Researcher: The target is an MPN domain-containing protein, or one domain of it: MSIKCWPASERPRERLLKQGAAALSDAELLAIFLRTGSARASAIEMARTMIGEFGSLFDLLNASQEQLLACHGMGDAKVAHLMAALEMGRRYVGHQLQQHHQLNEPALVKQYFSQQLRHEPREVFAAMFLDSQLRLIQFEKIFYGSITQCSVHIREIMRLALTHRAVNLIVAHNHPDAPAQPSPADRQLTLQLMQACQLLDIRLVDHVIVGQDMVLSFAEQGYMPV

The starting design is an 89-residue minibinder: DAALRQADRDSQKAFDLGMGAMMAALAGDDDLANELLGQFFGHTDVLLDWLAELAKSQPPRAKASLEYDHELLREIRKKIAEVARRMNQ

The two are predicted to dock like this:
Amino acid sequence: MSIKCWPASERPRERLLKQGAAALSDAELLAIFLRTGSARASAIEMARTMIGEFGSLFDLLNASQEQLLACHGMGDAKVAHLMAALEMGRRYVGHQLQQHHQLNEPALVKQYFSQQLRHEPREVFAAMFLDSQLRLIQFEKIFYGSITQCSVHIREIMRLALTHRAVNLIVAHNHPDAPAQPSPADRQLTLQLMQACQLLDIRLVDHVIVGQDMVLSFAEQGYMPV
Amino acid sequence: DAALRQADRDSQKAFDLGMGAMMAALAGDDDLANELLGQFFGHTDVLLDWLAELAKSQPPRAKASLEYDHELLREIRKKIAEVARRMNQ
Repeated sequence: MSIKCWPASERPRERLLKQGAAALSDAELLAIFLRTGSARASAIEMARTMIGEFGSLFDLLNASQEQLLACHGMGDAKVAHLMAALEMGRRYVGHQLQQHHQLNEPALVKQYFSQQLRHEPREVFAAMFLDSQLRLIQFEKIFYGSITQCSVHIREIMRLALTHRAVNLIVAHNHPDAPAQPSPADRQLTLQLMQACQLLDIRLVDHVIVGQDMVLSFAEQGYMPV
Repeated sequence: DAALRQADRDSQKAFDLGMGAMMAALAGDDDLANELLGQFFGHTDVLLDWLAELAKSQPPRAKASLEYDHELLREIRKKIAEVARRMNQ
């Protein structure tokens, strides 16, 4: 039975306009972007299947163009619509960070680092320098190239933290073409950086790794040194 | 150039001495902490003035780098001095 057979109050687009976006499920929201189904499934059925395949709406929104095109019923037009919506969302998030919103939500932090680092072809080490209220003072990409070969300079990170007058710090790097799982070198770097931060009365809030498979937070996984 | 490379090496040595002193103090190794504190203060007594003087003659990028190291090492010196006072009480 197609969604066109439902009462108007039950259709996702009509529900959005009448009841607001908060009333809709993730699948209903995605179905609006898909517009139409495929020969074998309605737009809402496609949306549920895609969310299930990726694990969540947010994991789906982090998917590559190739991954989205591989989904049944997803052609160039549907993928282009979704990618345009993602770009608008990315610009909205970037604007919110510029308006000094507090970065106390791991999902926002992970999304921003993913957007900045996921497509970098080399290892990149980056930092968010934050004030006492966890508002962004400055985002910087600090080091390029192999970080695990002792290219990360804790001294330089601390110089930048003082220059920006940061009292909270979140750091990140990517693993190009590799999983997000931390290496022993990543763990050692995090420990040494935390020790330097403690000397200078700076709190190292988190270390985020942007891998090919996922975006990993040390804080969420319980990997931050004690 | 040779002066800038030397400044970088000396600044890294000072940073490493300061971190090592703090780590030794936190571990309760007061003999090692006092040794590293002595080396840190001795090294930075000369280094900070030299970084400031060298920066005056440098183009903007190199000048900024030297000034960043100067500020960082000054701050570490303040914190390390606090640790040293507590150890002598």

Where do they meet?

Modeller: Binder helices 1 and 3 lie against a mostly helical site. The target offers nonpolar Ile154, Met158, Leu162, Ala196 and Leu199, alongside polar or charged Arg155, Arg159, Thr163, Gln195 and Asp201. Every mutation is in the binder, and residues numbered above 89 belong to the target. All structures and outcomes here are computational predictions, not measurements.

Researcher: Tyr68, in helix 3, rests against target Arg159 and Thr163. Does p.Tyr68Gln make the association less stable?

Modeller: Yes, it is predicted to be less stable. Gln68 keeps Arg159 but loses Thr163, and other contacts go too, including binder Ser65's hydrogen bond to Arg159. Glutamine may support this edge poorly. The starting design remains the baseline, the best so far, on which each variant is built.

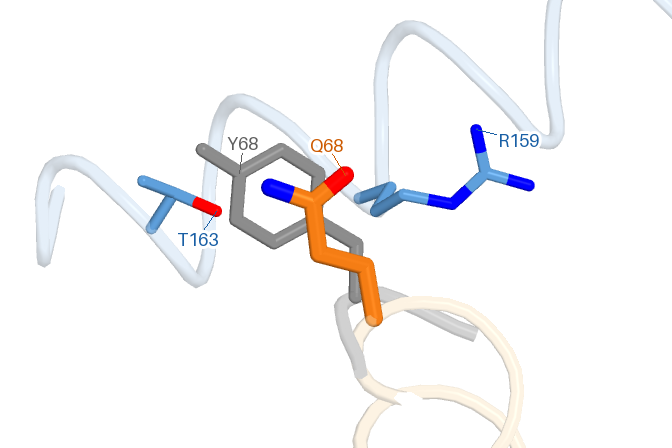
The p.Tyr68Gln site, with the old side chain gray, the new one orange, and target Arg159 and Thr163 blue. Dashes in these pictures mark polar contacts in a single prediction; a bond that most other predictions lack is treated as absent in the text.

Researcher: Ser11, in helix 1, only grazes target Arg155. What does p.Ser11Gln do to affinity?

Modeller: It sharply reduces predicted affinity, so serine stays. Gln11 finds no steady partner, and the binder sits differently. Perhaps the original arrangement has room only for a small residue here.

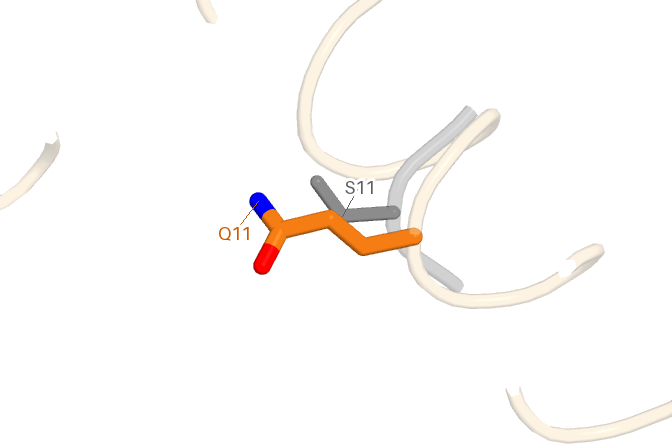
Close-up of p.Ser11Gln in the binder.

Researcher: Met23, in helix 1, lies against target Gln195. True or false: p.Met23Gln changes binding very little.

Modeller: False; predicted binding improves, and the mutation joins the baseline. Gln23 keeps the contact and adds a hydrogen bond to Gln195. An amide can both donate and accept hydrogen bonds, which probably suits this polar partner better.

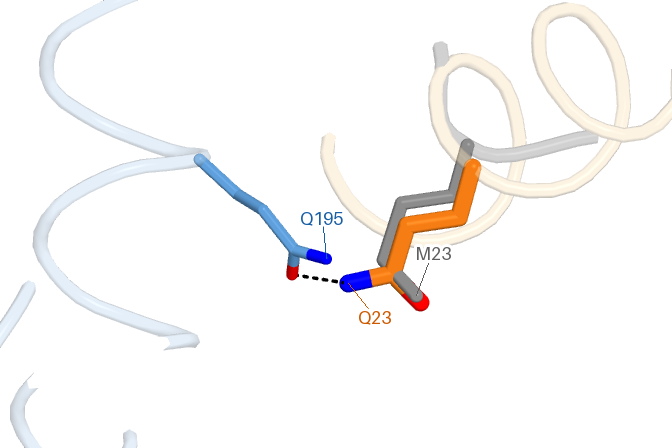
The p.Met23Gln site with target Gln195.

Researcher: Leu72, in helix 3, nestles among target Met158, Arg159 and Leu162. Does p.Leu72Gln weaken or strengthen the association?

Modeller: It greatly weakens the modelled association and is dropped. The variant cannot be placed reliably, so its contacts are unknown. A polar amide is probably costly to bury against this largely nonpolar surface.

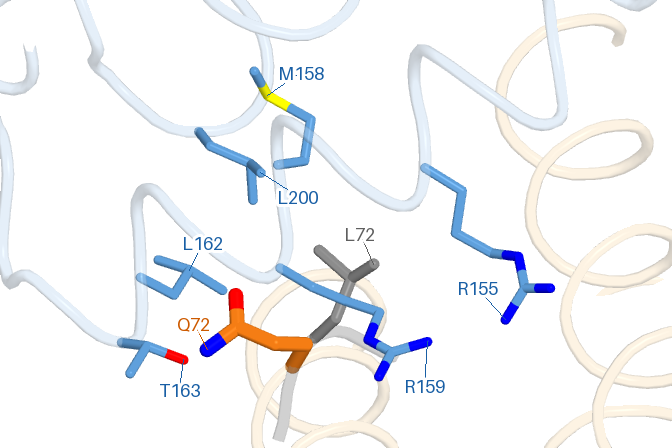
The p.Leu72Gln variant overlaid on the earlier pose, near target Met158, Arg159 and Leu162.

Researcher: Back to Tyr68, still against target Arg159 and Thr163. Does p.Tyr68Asn make the association less stable?

Modeller: No, the computed association becomes more stable, and Asn68 is carried forward. It touches Arg159 and loses Thr163, just as glutamine does, so those contacts don't explain the difference. The shorter amide may fit better, though the two variants also have different baselines.

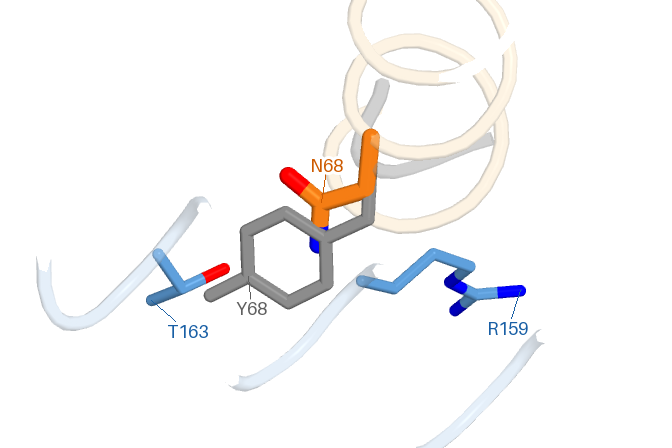
The p.Tyr68Asn site with target Arg159 and Thr163.

Researcher: Met22, in helix 1, touches target Leu199. What does p.Met22Tyr do to affinity?

Modeller: It raises predicted affinity and enters the baseline. Tyr22 spans both Leu199 and Gln195. Its broad ring may cover enough surface to outweigh the packing lost between binder Phe15, Gln23 and Ile76 and target Met158, Gln195 and Leu199, respectively.

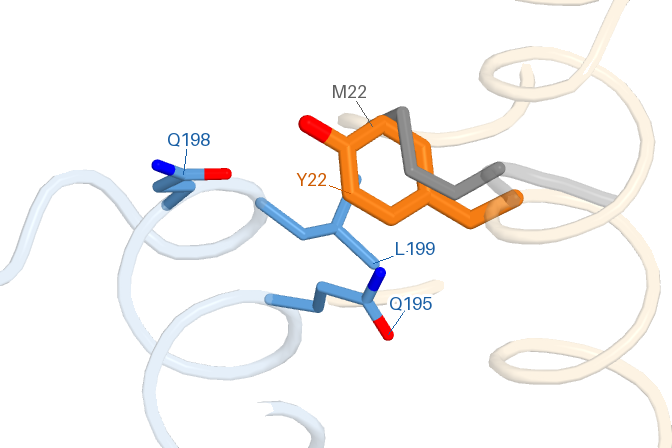
The p.Met22Tyr site with target Gln195, Gln198 and Leu199.

Researcher: Leu72 still meets target Met158, Arg159 and Leu162. True or false: p.Leu72Tyr makes little difference to binding.

Modeller: False; predicted binding deteriorates severely, so leucine stays. Tyr72 keeps those partners and adds Arg155, but binder Gln12 loses its hydrogen bond to the Ser151 backbone. Target Arg159 also loses its hydrogen bond with Ser65 and its packing with Asp69. The bulkier ring probably disturbs the surrounding fit.

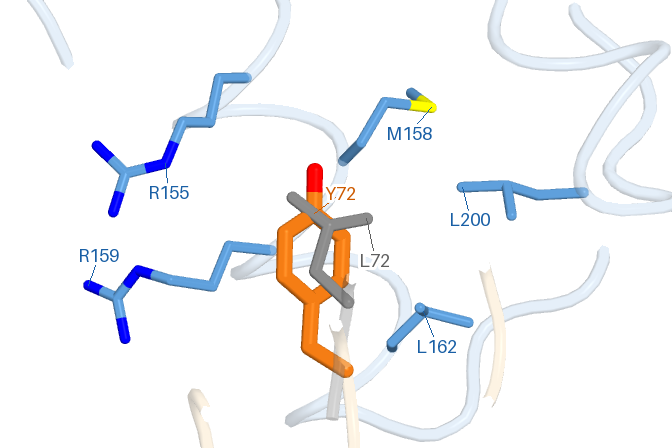
The p.Leu72Tyr site with target Arg155, Met158, Arg159 and Leu162.

Researcher: Phe15, in helix 1, leans on target Ile154 and Arg155. Does p.Phe15Gln weaken or strengthen the association?

Modeller: It is predicted to weaken it greatly, and phenylalanine is retained. No trustworthy bound arrangement emerges. Glutamine presumably cannot replace a flat, nonpolar ring against isoleucine and the long arginine side chain.

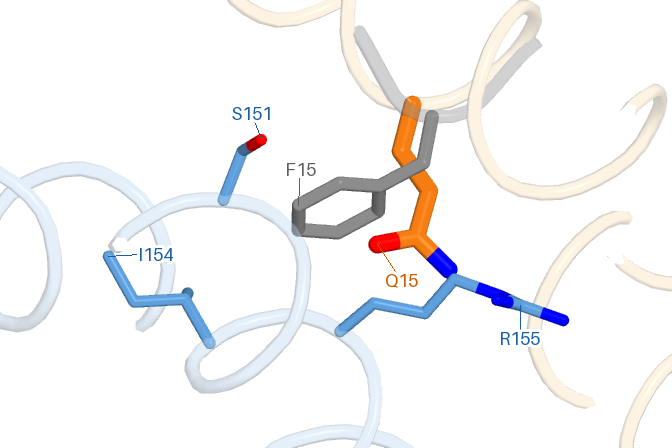
The p.Phe15Gln variant overlaid on the earlier pose, near target Ser151, Ile154 and Arg155.

Researcher: Lys79, in helix 3, touches target Leu199 and forms a salt bridge with Asp201. Does p.Lys79Tyr destabilize the association?

Modeller: No, computed stability is about the same, and the baseline stands. Tyr79 lies against Leu199, Leu200 and Asp201, while the salt bridge and binder Ile80's contact with Leu199 disappear. Wider packing may offset those losses, or they may matter little.

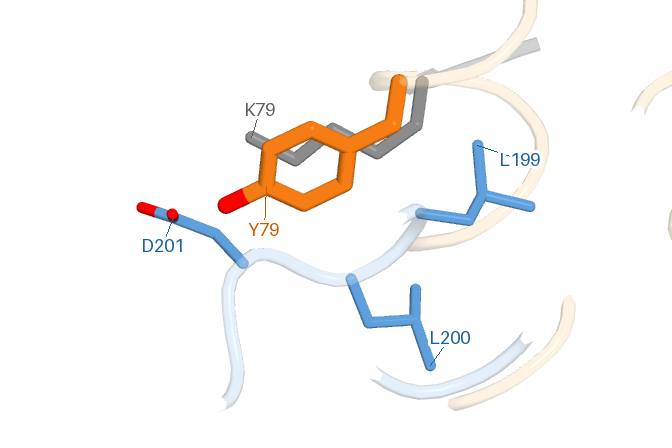
The p.Lys79Tyr site with target Leu199, Leu200 and Asp201.

Researcher: Neighbouring Ile80 also contacts target Leu199. What does p.Ile80Leu do to affinity?

Modeller: It leaves expected affinity essentially alone, so isoleucine stays. Leu80 reaches the same partner, suggesting that either branching pattern supplies adequate nonpolar surface.

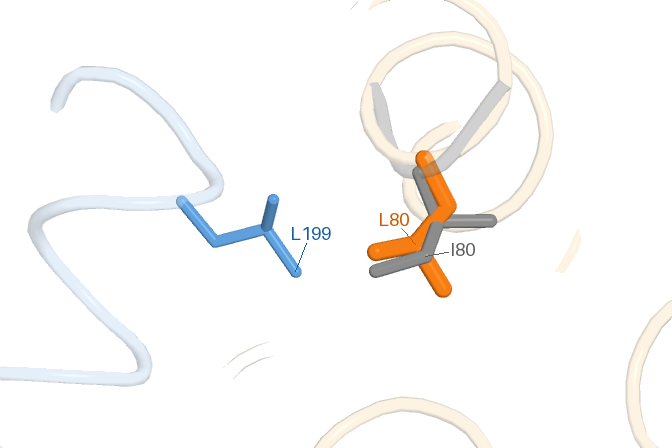
The p.Ile80Leu site with target Leu199.

Researcher: Glu71, in helix 3, forms a salt bridge with Arg165 in a target loop. True or false: p.Glu71Trp changes binding very little.

Modeller: True, as modelled, and it is not adopted. Trp71 rests on Leu162 instead, possibly exchanging a charge pair for a hydrophobic contact of similar worth.

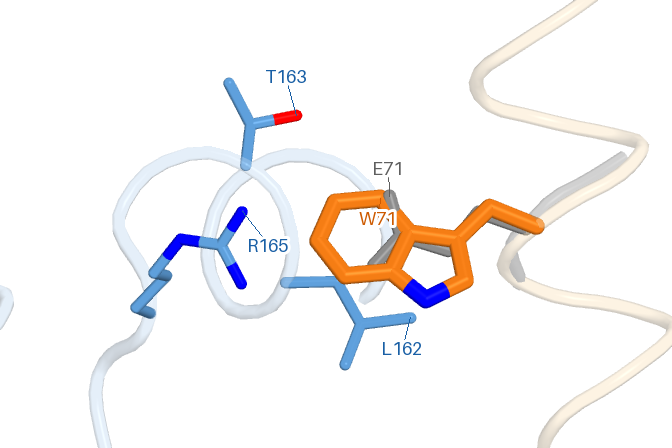
The p.Glu71Trp site with target Leu162, Thr163 and Arg165.

Researcher: Lys79 still touches target Leu199 and pairs with Asp201. Does p.Lys79Met weaken or strengthen the association?

Modeller: Neither, in the prediction, so lysine is kept. Met79 holds on to Leu199, but the salt bridge and Ile80's contact go again. With no new partner to compensate, both seem dispensable.

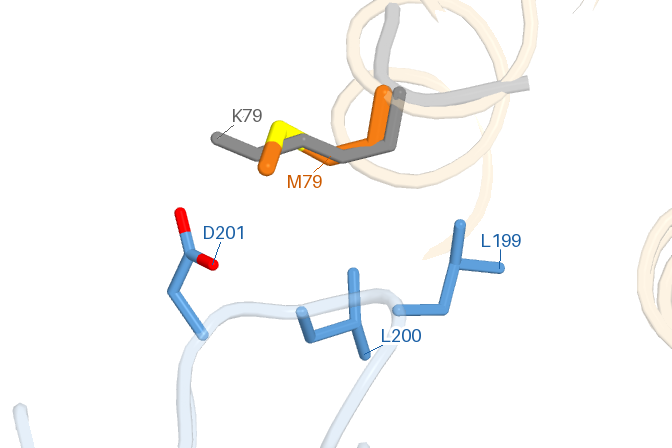
The p.Lys79Met site with target Leu199, Leu200 and Asp201.

Researcher: Glu75, in helix 3, lies against target Leu162. Does p.Glu75Met make the association less stable?

Modeller: No, modelled stability hardly changes, so glutamate remains. Met75 merely brushes Leu162 and Leu200, probably too lightly for its hydrophobicity to pay off.

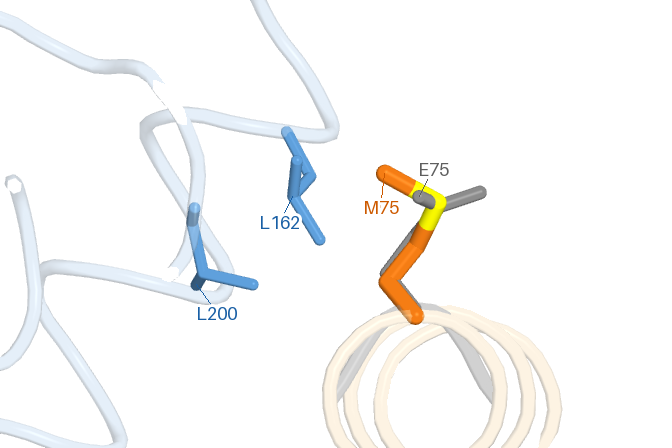
The p.Glu75Met site with target Leu162 and Leu200.

Researcher: Asp16, in helix 1, hydrogen-bonds to target Ser151. What does p.Asp16Asn do to affinity?

Modeller: Predicted affinity stays about level, and the baseline keeps aspartate. Similarly shaped Asn16 also hydrogen-bonds to Ser151, so the negative charge appears unnecessary.

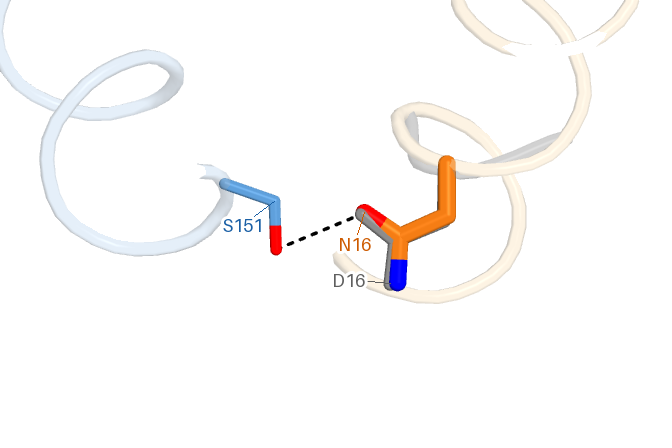
The p.Asp16Asn site with target Ser151.

Researcher: Asp8, in helix 1, forms a salt bridge with target Arg155. True or false: p.Asp8Ser changes binding very little.

Modeller: True; computed binding is much the same, and aspartate stays. Ser8 loses the bridge and scarcely reaches Arg155. Binder Asp69 also pairs with that arginine, which may make a second acid redundant.

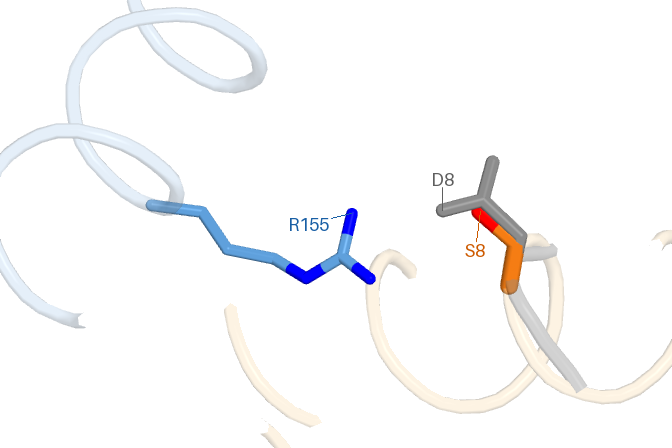
The p.Asp8Ser site with target Arg155.

Researcher: Returning to Lys79, beside target Leu199 and Asp201, does p.Lys79Arg weaken or strengthen the association?

Modeller: It is predicted to do neither and is not carried forward. Arg79 preserves the salt bridge and lies along Leu199, Leu200 and Asp201. Lysine, tyrosine, methionine and arginine all reach Leu199, which may be all this position needs.

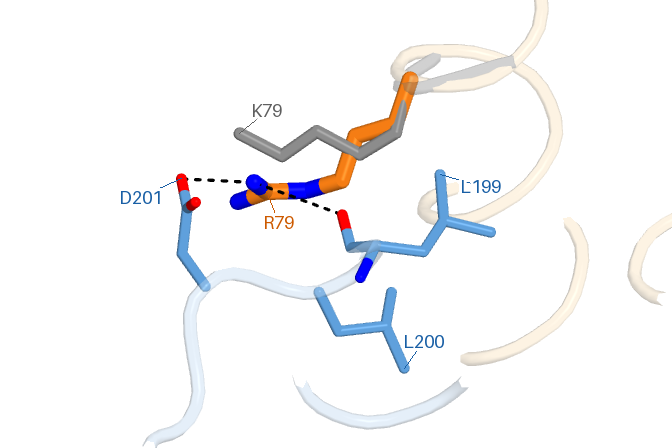
The p.Lys79Arg site with target Leu199, Leu200 and Asp201.

Researcher: Which design is best overall?

Modeller: The one carrying p.Met22Tyr + p.Met23Gln + p.Tyr68Asn. It has a confidently modelled interface and ranks far above the start in predicted binding: DAALRQADRDSQKAFDLGMGAYQAALAGDDDLANELLGQFFGHTDVLLDWLAELAKSQPPRAKASLENDHELLREIRKKIAEVARRMNQ

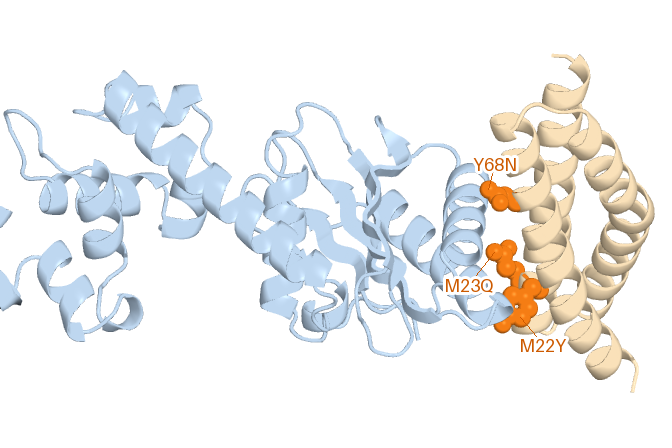
The final complex, with the target pale blue, the binder pale orange, and Tyr22, Gln23 and Asn68 as orange spheres.

Researcher: What does this target want from a binder?

Modeller: The predictions favor a nonpolar core, with aromatic Phe15 against target Ile154 and Arg155, and medium-sized Leu72 among Met158, Arg159 and Leu162. They favor a ring at 22 across Gln195 and Leu199, a hydrogen-bonding amide at 23, and a short amide at 68, which hydrogen-bonds to Thr163 in the final model. Binder Gln12, Ser65 and Asp69 engage the arginines, and Met19 covers Ala196 and Leu199, though no variant tests them. Positions 8, 16, 71, 75, 79 and 80 tolerate the mutations tried, without predicted gain. The models argue against glutamine at 11, 15, 68 or 72, and against a bulky tyrosine at 72.